# Redesigning a minibinder for a Colletotrichum AA1-like protein

The target is an AA1-like domain-containing protein from Colletotrichum.

Target sequence: MQLFSTLLLLVPALASPVARRQEEATCSQKSAKVPEWTLTGFDYHASYTFTTPAHQNSWGYISFNVSNPVLDYDVACSAASSQLSDFFYGDQVYTCSPPVGQSAATSFTWSYPERALTLNQSWTCNDDPSYPTRFTARGDAVADLQCEETSWENSNWTLGQVYSQRNINCGIITLPTPVKAISATA

Starting binder sequence: MKKKITIEIEFKDDISAEEKGEISYQFLMHLRRARGNDKLLKEVVRIIKEYSNYVKAVVEDEED

A model of the two together, with the target as the first chain:
């Protein structure tokens, strides 16, 4: 009397192939539904360095990685500026660097006064070889940065030492960046 | 002779992420079917326009 209903031997084999697969979206299907990028390691910082009371060498820096749900790699984005007083005003387009061998063309603008980031990215899906589909998406975000300024001045300054420095550090955040517009060419 | 279609959509601010995704999916599915069928393309654009600030469509001939 024992029993063993081990008759499912056929069932496992049949179920696997058929059940695949409604859940595996193609590149084009994923691309058509992408709601947003995730910008990780989002870092703005700046230094205002005076090497003498009358002379400064000051720089602002922005960096982050762009994660697109459709791509299995991130794209590194960064820029530096010496344009006083806020370094980034949203009027320059910076080109990002995909990993070697990857070609998701990615660019951004950044404004520190507005805390505003715009993003543009293009990529191609080849899930239908007869109709390669190129996607281009753009969007923007306002970064909720919590920036801290610190400063010091050398009251016993002599030539050859740094006279003073003021630093802005905004911490590292993750910035969701909604897709506002998407185009597809096929 | 094939046609190459490009459609760009800017979504209205008040649509949900799910609505955005569904509209983009329906747009993609019909993009490939609308090649050479101007009536179908116009209908797809009309539907998408209800949910969009902006829709631009360009149709070009691909040469043999």
């Amino acid at each position: 009397m024992q029993l063993f209903s081990t008759l499912l031997l056929l069932v496992p084999a049949l179920a696997s192939p058929v059940a695949r697969r409604q859940e595996e979206a193609t590149c084009s299907q994923k691309s058509a539904k992408v709601p947003e990028w995730t910008l990780t390691g989002f870092d703005y910082h700046a230094s205002y360095t005076f090497t003498t009371p009358a002379h400064q060498n000051s720089w602002g820096y922005i960096s982050f990685n762009v994660s697109n749900p459709v791509l299995d790699y991130d794209v590194a984005c960064s820029a530096a500026s010496s344009q006083l007083s806020d370094f980034f005003y949203g009027d320059q387009v910076y080109t990002c660097s995909p990993p070697v061998g990857q070609s998701a063309a990615t660019s951004f603008t950044w404004s520190y006064p507005e805390r505003a980031l715009t993003l543009n990215q293009s990529w191609t899906c080849n899930d239908d070889p007869s109709y390669p589909t190129r996607f281009t998406a753009r969007g923007d975000a306002v970064a909720d940065l919590q920036c801290e300024e610190t400063s010091w001045e050398n009251s016993n300054w002599t030539l050859g030492q740094v006279y003073s420095q003021r630093n802005i550090n905004c911490g590292i955040i993750t910035l969701p960046t909604p897709v506002k517009a998407i185009s597809a060419t096929a | 002779m094939k046609k190459k279609i490009t459609i760009e959509i800017e979504f209205k601010d008040d649509i949900s992420a799910e609505e955005k995704g569904e509209i983009s999916y329906q747009f993609l599915m019909h993009l490939r079917r609308a090649r050479g069928n101007d009536k179908l393309l116009k209908e797809v654009v009309r539907i998408i326009k209800e949910y969009s600030n902006y829709v631009k469509a360009v149709v070009e001939d691909e040469e043999d």

Nothing here was measured: all structures and effects on binding are computed predictions.

## M29I

Q: Binder Met29, in the first helix, has no lasting target contact. If M29I were the only difference from the starting design, would predicted binding remain the same?

A: Yes, about the same, so the start remains the running best. Ile29 only grazes target Arg20, probably too lightly to matter.

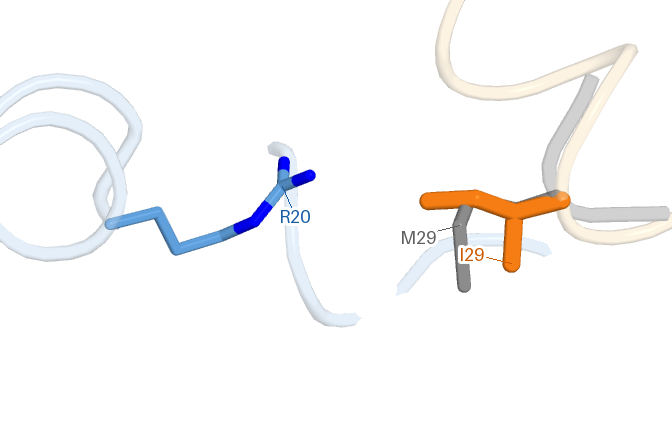
M29I near target Arg20, with the old binder overlaid on the new pose (old side chain gray, new one orange, target residues blue). In every panel, a dashed line is a polar contact in that particular model; a bond that most other predictions lack is treated as absent in the text.

## A17Q

Q: Binder Ala17, in the first helix, has no regular partner on the target. What is the binding consequence of A17Q?

A: Enhanced predicted binding, making this the running best. Gln17 hydrogen-bonds to the backbone of target Val34, and binder Phe11 and Lys20 now rest against that valine. The longer, polar side chain probably secures a loop that alanine cannot reach.

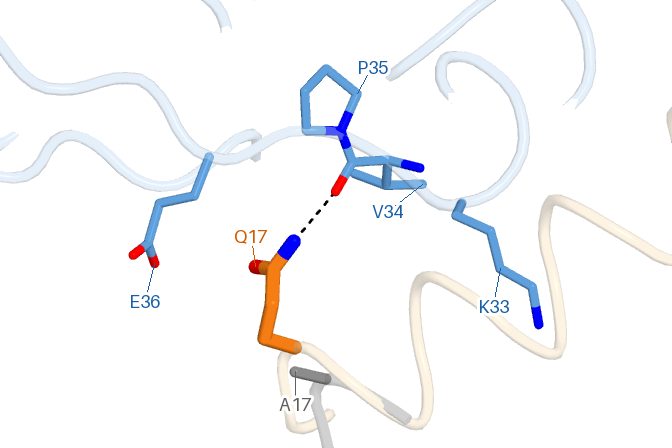
A17Q with target Lys33, Val34, Pro35 and Glu36.

## I9V, Q17D, V44I and V58I

Q: Binder Ile9, in the first strand, pairs backbones with target Ile182, and binder Gln17 bonds to target Val34. Binder Val44 (second helix) and Val58 (second strand) lack stable target contacts. What is the verdict on these replacements: tighter, looser or the same binding?

A: Looser, by prediction, and the running best stands. Val9 keeps the pairing, while Ile44 and Ile58 add no contact. Asp17 lies against target Pro35 without the Val34 bond, a plausible but unisolated cause.

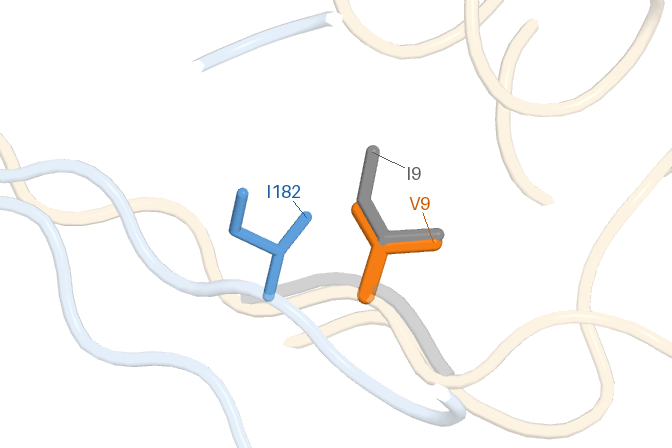
I9V beside target Ile182, with the old binder overlaid on the new pose.

## K2W, E8L, I9L and K20L

Q: Binder Lys2, in a loop, contacts target Ser130 and Tyr131. The binder's Glu8 forms a salt bridge with target Arg138, its Ile9 pairs with target Ile182, and its helical Lys20 bonds to target Val179's backbone. Do these replacements push affinity up or down?

A: Far down, in the prediction, and none is kept. The variant cannot be placed reliably, so its contacts are unknown. Trading three charged side chains for hydrophobic ones may remove useful polar bonds.

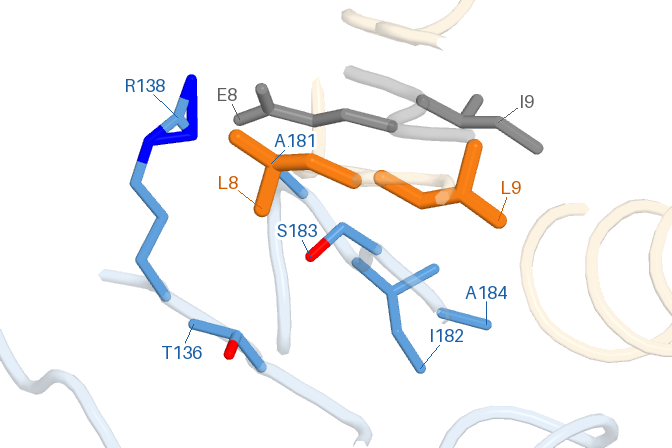
I9L and E8L overlaid on the earlier pose, near target Arg138, Ile182 and Ser183.

## S24R

Q: Binder Ser24, in the first helix, hydrogen-bonds to the backbone of target Ala32. Does S24R improve or worsen binding?

A: It greatly worsens predicted binding, so serine stays. No dependable bound structure emerges. Arginine is probably too bulky for a spot where the helix comes close to the target's backbone.

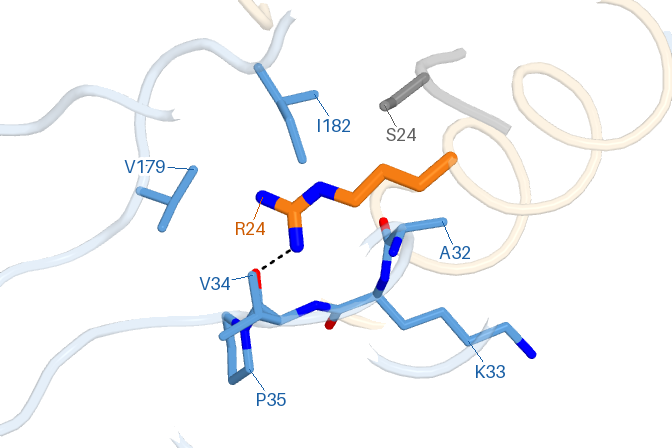
S24R among target Ala32, Val34, Val179 and Ile182.

## E8D, Q17L, G21S and E22D

Q: Binder Glu8 contacts target Arg138 and Ser183, and binder Gln17 bonds to target Val34. In the binder's first helix, Gly21 skims target residues 32 to 34 and Glu22 has no consistent partner. With only these replacements, would binding remain the same?

A: Yes, roughly, as modelled; none is carried forward. Asp8 loses the salt bridge and Leu17 the hydrogen bond, while Ser21 bonds to target Lys33's backbone. Gains and losses may cancel.

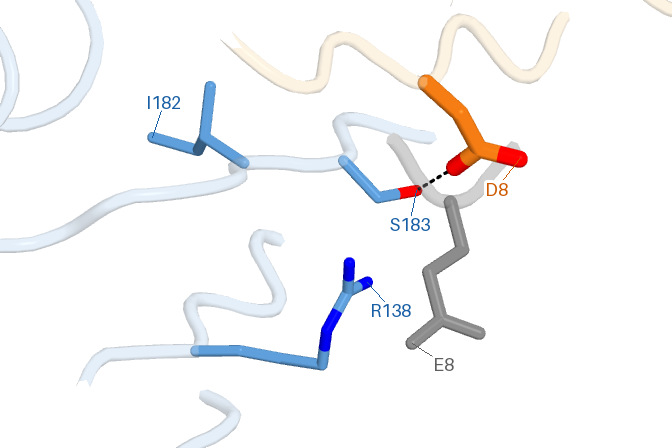
E8D with target Arg138, Ile182 and Ser183.

## K4R

Q: Binder Lys4, in the first strand, leans on target Thr185. How would you summarise the binding consequence of K4R?

A: Essentially unaltered predicted binding, so the running best stands. Arg4 touches the same threonine, suggesting that either long, positive side chain serves.

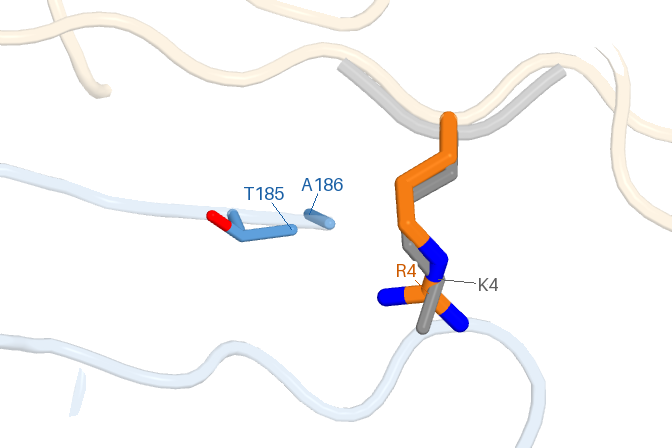
K4R beside target Thr185 and Ala186.

## K2I, Q17W, Y25M and R35I

Q: Binder loop residues Lys2 and Arg35 touch target Tyr131. In the binder's first helix, Gln17 bonds to target Val34, and Tyr25 covers target Gln29, Ala32 and Lys33. Is binding tighter, looser or the same with these replacements?

A: Much looser, by prediction, and the variant is dropped. Its position on the target is uncertain. Several contact patches change together, so no single replacement can be blamed.

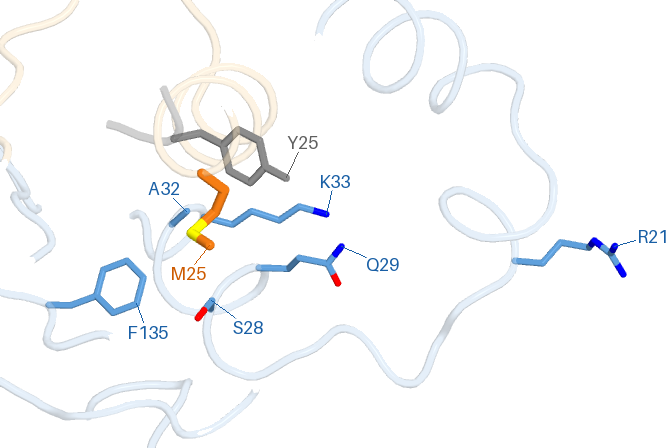
Y25M near target Gln29, Ala32 and Lys33.

## E8N

Q: Binder Glu8, in the first strand, pairs its charge with target Arg138 and touches target Ser183. In your opinion, does E8N push affinity up or down?

A: Predicted affinity goes far up, and this becomes the running best. Asn8 still touches Ser183 but gives up the salt bridge. Binder Lys4, Phe11 and Leu28 gain contacts with target Ala186, Lys180 and Ala184, respectively. A shorter, neutral side chain may let the whole interface settle better.

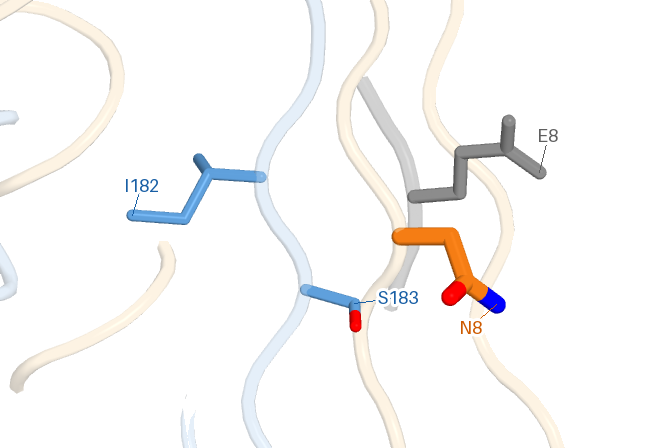
E8N beside target Ile182 and Ser183, with the old binder overlaid on the new pose.

## Q26E

Q: Binder Gln26, in the first helix, makes no persistent target contact. Can you tell whether Q26E improves or worsens binding?

A: It worsens computed binding, leaving the running best unchanged. Glu26 brushes target Leu8, and binder Met29 loses contact with target Gln29. These small changes do not clearly explain the decline.

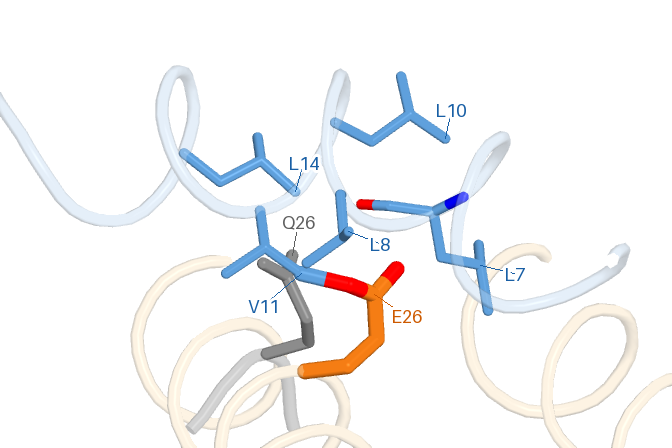
Q26E near target Leu7, Leu8 and Val11.

## N8L

Q: Binder Asn8 sits against Ser183 on the target's strand. If N8L were the only difference from the running best, would binding remain the same?

A: No, it is predicted to decrease, so asparagine stays. Leu8 also touches Ser183. Since the two side chains are similar in length, a polar amide probably suits the serine's hydroxyl better than a hydrocarbon does.

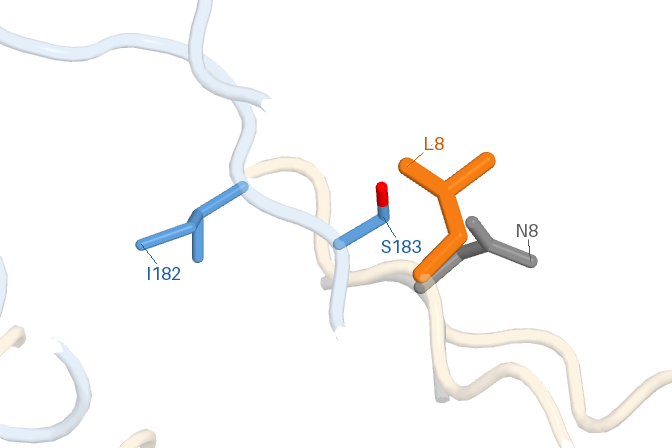
N8L with target Ile182 and Ser183.

## E22Y

Q: In the running best, the binder's helical Glu22 forms a salt bridge with target Lys33. What is the binding consequence of E22Y?

A: Predicted binding is about unaltered, and Glu22 stays. Tyr22 finds no lasting partner, which suggests the bridge contributes little, as is common for charge pairs exposed to water.

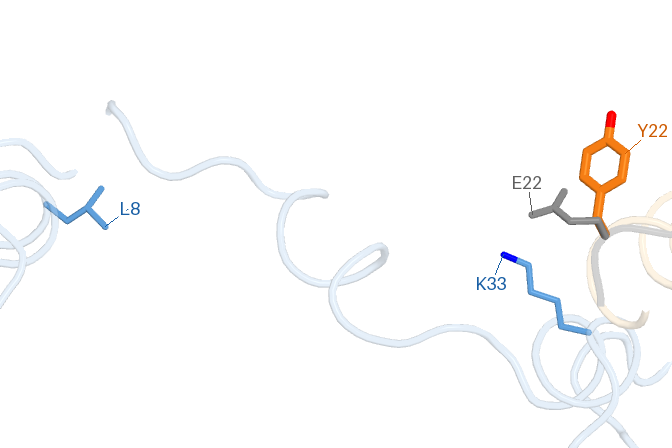
E22Y with target Leu8 and Lys33.

## I47L

Q: Binder Ile47, in the second helix, has no stable target contact. What is your verdict on I47L: tighter, looser or the same?

A: About the same, as computed, so the running best holds. Leu47 does not engage the target either, and this conservative replacement probably leaves the fold intact.

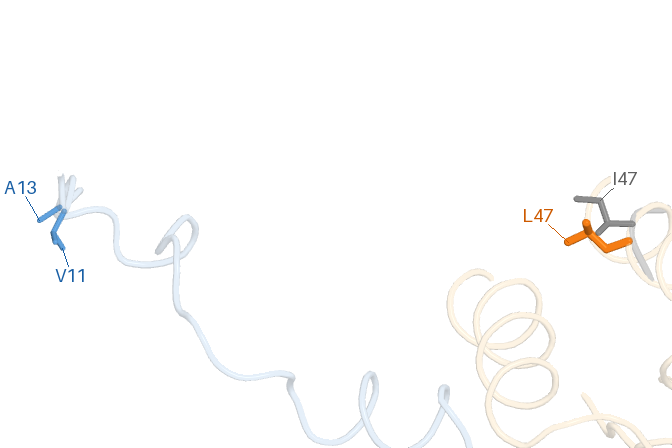
I47L with target Val11 and Ala13.

## K4R, I9L, Q26E and I47L

Q: Binder Lys4 touches target Thr185 and Ala186, and binder Ile9 pairs backbones with target Ile182. Binder Gln26 and Ile47 have no regular target partners. Do these replacements together push affinity up or down?

A: Up, in the prediction, and all four enter the running best. Leu9 keeps the pairing and adds packing against Ile182; the others gain no contacts. A closer hydrophobic fit is a plausible reason, since separately K4R and I47L look neutral and Q26E unfavorable. However, I9L is not tested alone, so the gain belongs to the combination.

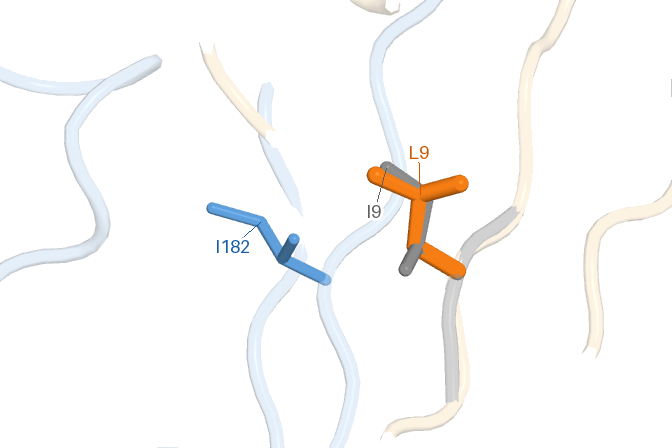
I9L beside target Ile182.

## N8D, L9V, L31M and R32N

Q: Binder Asn8 now hydrogen-bonds to target Ser183, and binder Leu9 presses against target Ile182. In the binder's first helix, Leu31 covers target Ala184 to Ala186, while Arg32 bonds to target Ser28 and Asp127. Do these replacements make binding tighter, looser or the same?

A: Looser, as modelled, and none is kept. The binder shifts on the target. Met31 preserves leucine's contacts and Asp8 forms a salt bridge with target Arg138, but Val9 retains only backbone pairing and Asn32 merely skims target Asp128 and Tyr131. Shortening positions 9 and 32 may cost more than the bridge returns.

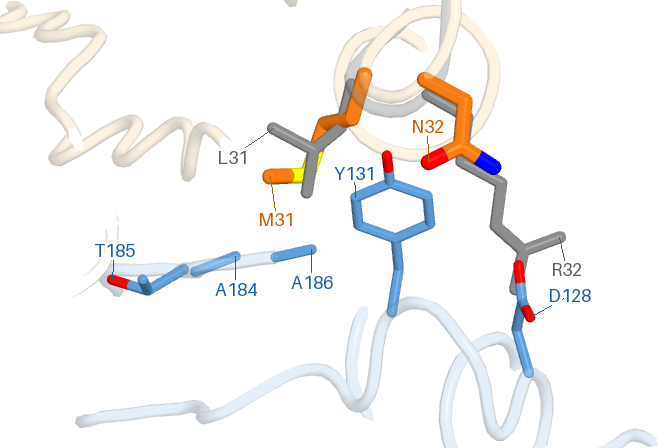
L31M and R32N near target Asp128, Tyr131 and Ala184 to Ala186, with the old binder overlaid on the new pose.

## K3E, I7Y, L9W and Y25T

Q: Binder Lys3, in a loop, grazes target Ala186. Binder Ile7 and Leu9 pair with target Ala184 and Ile182, and binder Tyr25 lies across target Gln29, Ala32 and Lys33. With only these replacements, would binding remain the same?

A: Yes, it is expected to stay about level, and the running best stands. Glu3 still grazes Ala186, and the strand pairing survives. Trp9 contacts both Ile182 and Ala184, perhaps offsetting the packing lost with the smaller Thr25.

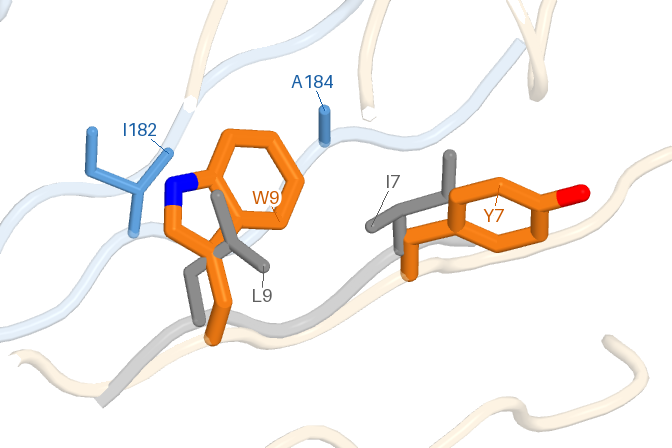
L9W and I7Y beside target Ile182 and Ala184.

## H30N

Q: Binder His30, in the first helix, holds no sustained target contact. How would you summarise the effect of H30N?

A: Practically unaltered predicted binding, so histidine stays. Asn30 also lacks a target partner, which probably explains the indifference.

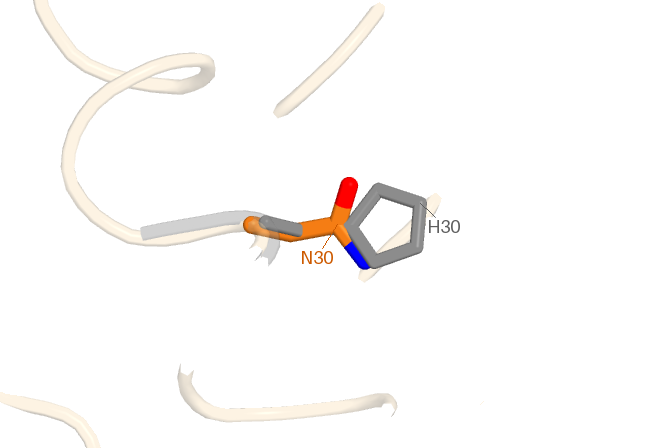
H30N, with no target residue close enough to draw.

## R4K, Q17E, R32K and A34L

Q: Binder Arg4 touches target Thr185 and Ala186. In the binder's first helix, Gln17 contacts target Val34 and Glu36, Arg32 bonds to target Ser28 and Asp127, and Ala34 has no firm partner. What is the verdict on these replacements: tighter, looser or the same?

A: About the same, by prediction, and none is adopted. Lys4 keeps arginine's contacts and Leu34 adds none. Glu17 puts a like charge near Glu36, and Lys32 loses arginine's bonds. Although binder Lys20 regains contact with target Val34, the contacts do not explain this tolerance well.

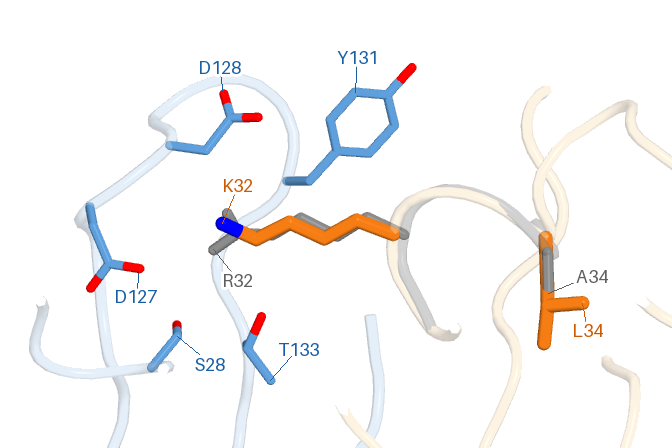
R32K and A34L near target Ser28, Asp127, Asp128, Tyr131 and Thr133.

## The overall best design

The best design carries K4R, E8N, I9L, A17Q, Q26E and I47L. It is predicted to bind far better than the start, with a confidently modelled interface.

Final binder sequence: MKKRITINLEFKDDISQEEKGEISYEFLMHLRRARGNDKLLKEVVRLIKEYSNYVKAVVEDEED

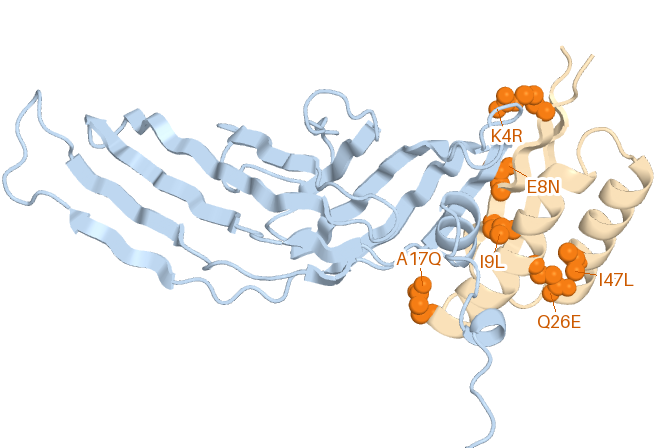
The final complex, with the target pale blue, the binder pale orange and side chains that differ from the start as orange spheres.

## What this target wants from a binder

The predictions favor a binder strand whose positions 5, 7, 9 and 11 pair backbones with target Ala186, Ala184, Ile182 and Lys180. At binder position 8 they prefer small, neutral, polar asparagine to leucine or salt-bridging glutamate. Hydrophobic Leu9 and Phe11 on the binder cover target Ile182, while binder Glu10 pairs with target Arg138.

Along the binder's first helix, they favor glutamine at 17, able to reach target Val34's backbone, and small serine at 24. The best design also keeps aromatic Tyr25 against the target's helix, hydrophobic Leu28 and Leu31 against target Ala184, and positive Arg32 beside target Asp127, though no variant isolates their contributions. Binder positions 4, 22, 29, 30 and 47 tolerate the single replacements tried.

The predictions argue against bulky arginine at 24, and against swapping several polar contact residues for hydrophobic ones at once.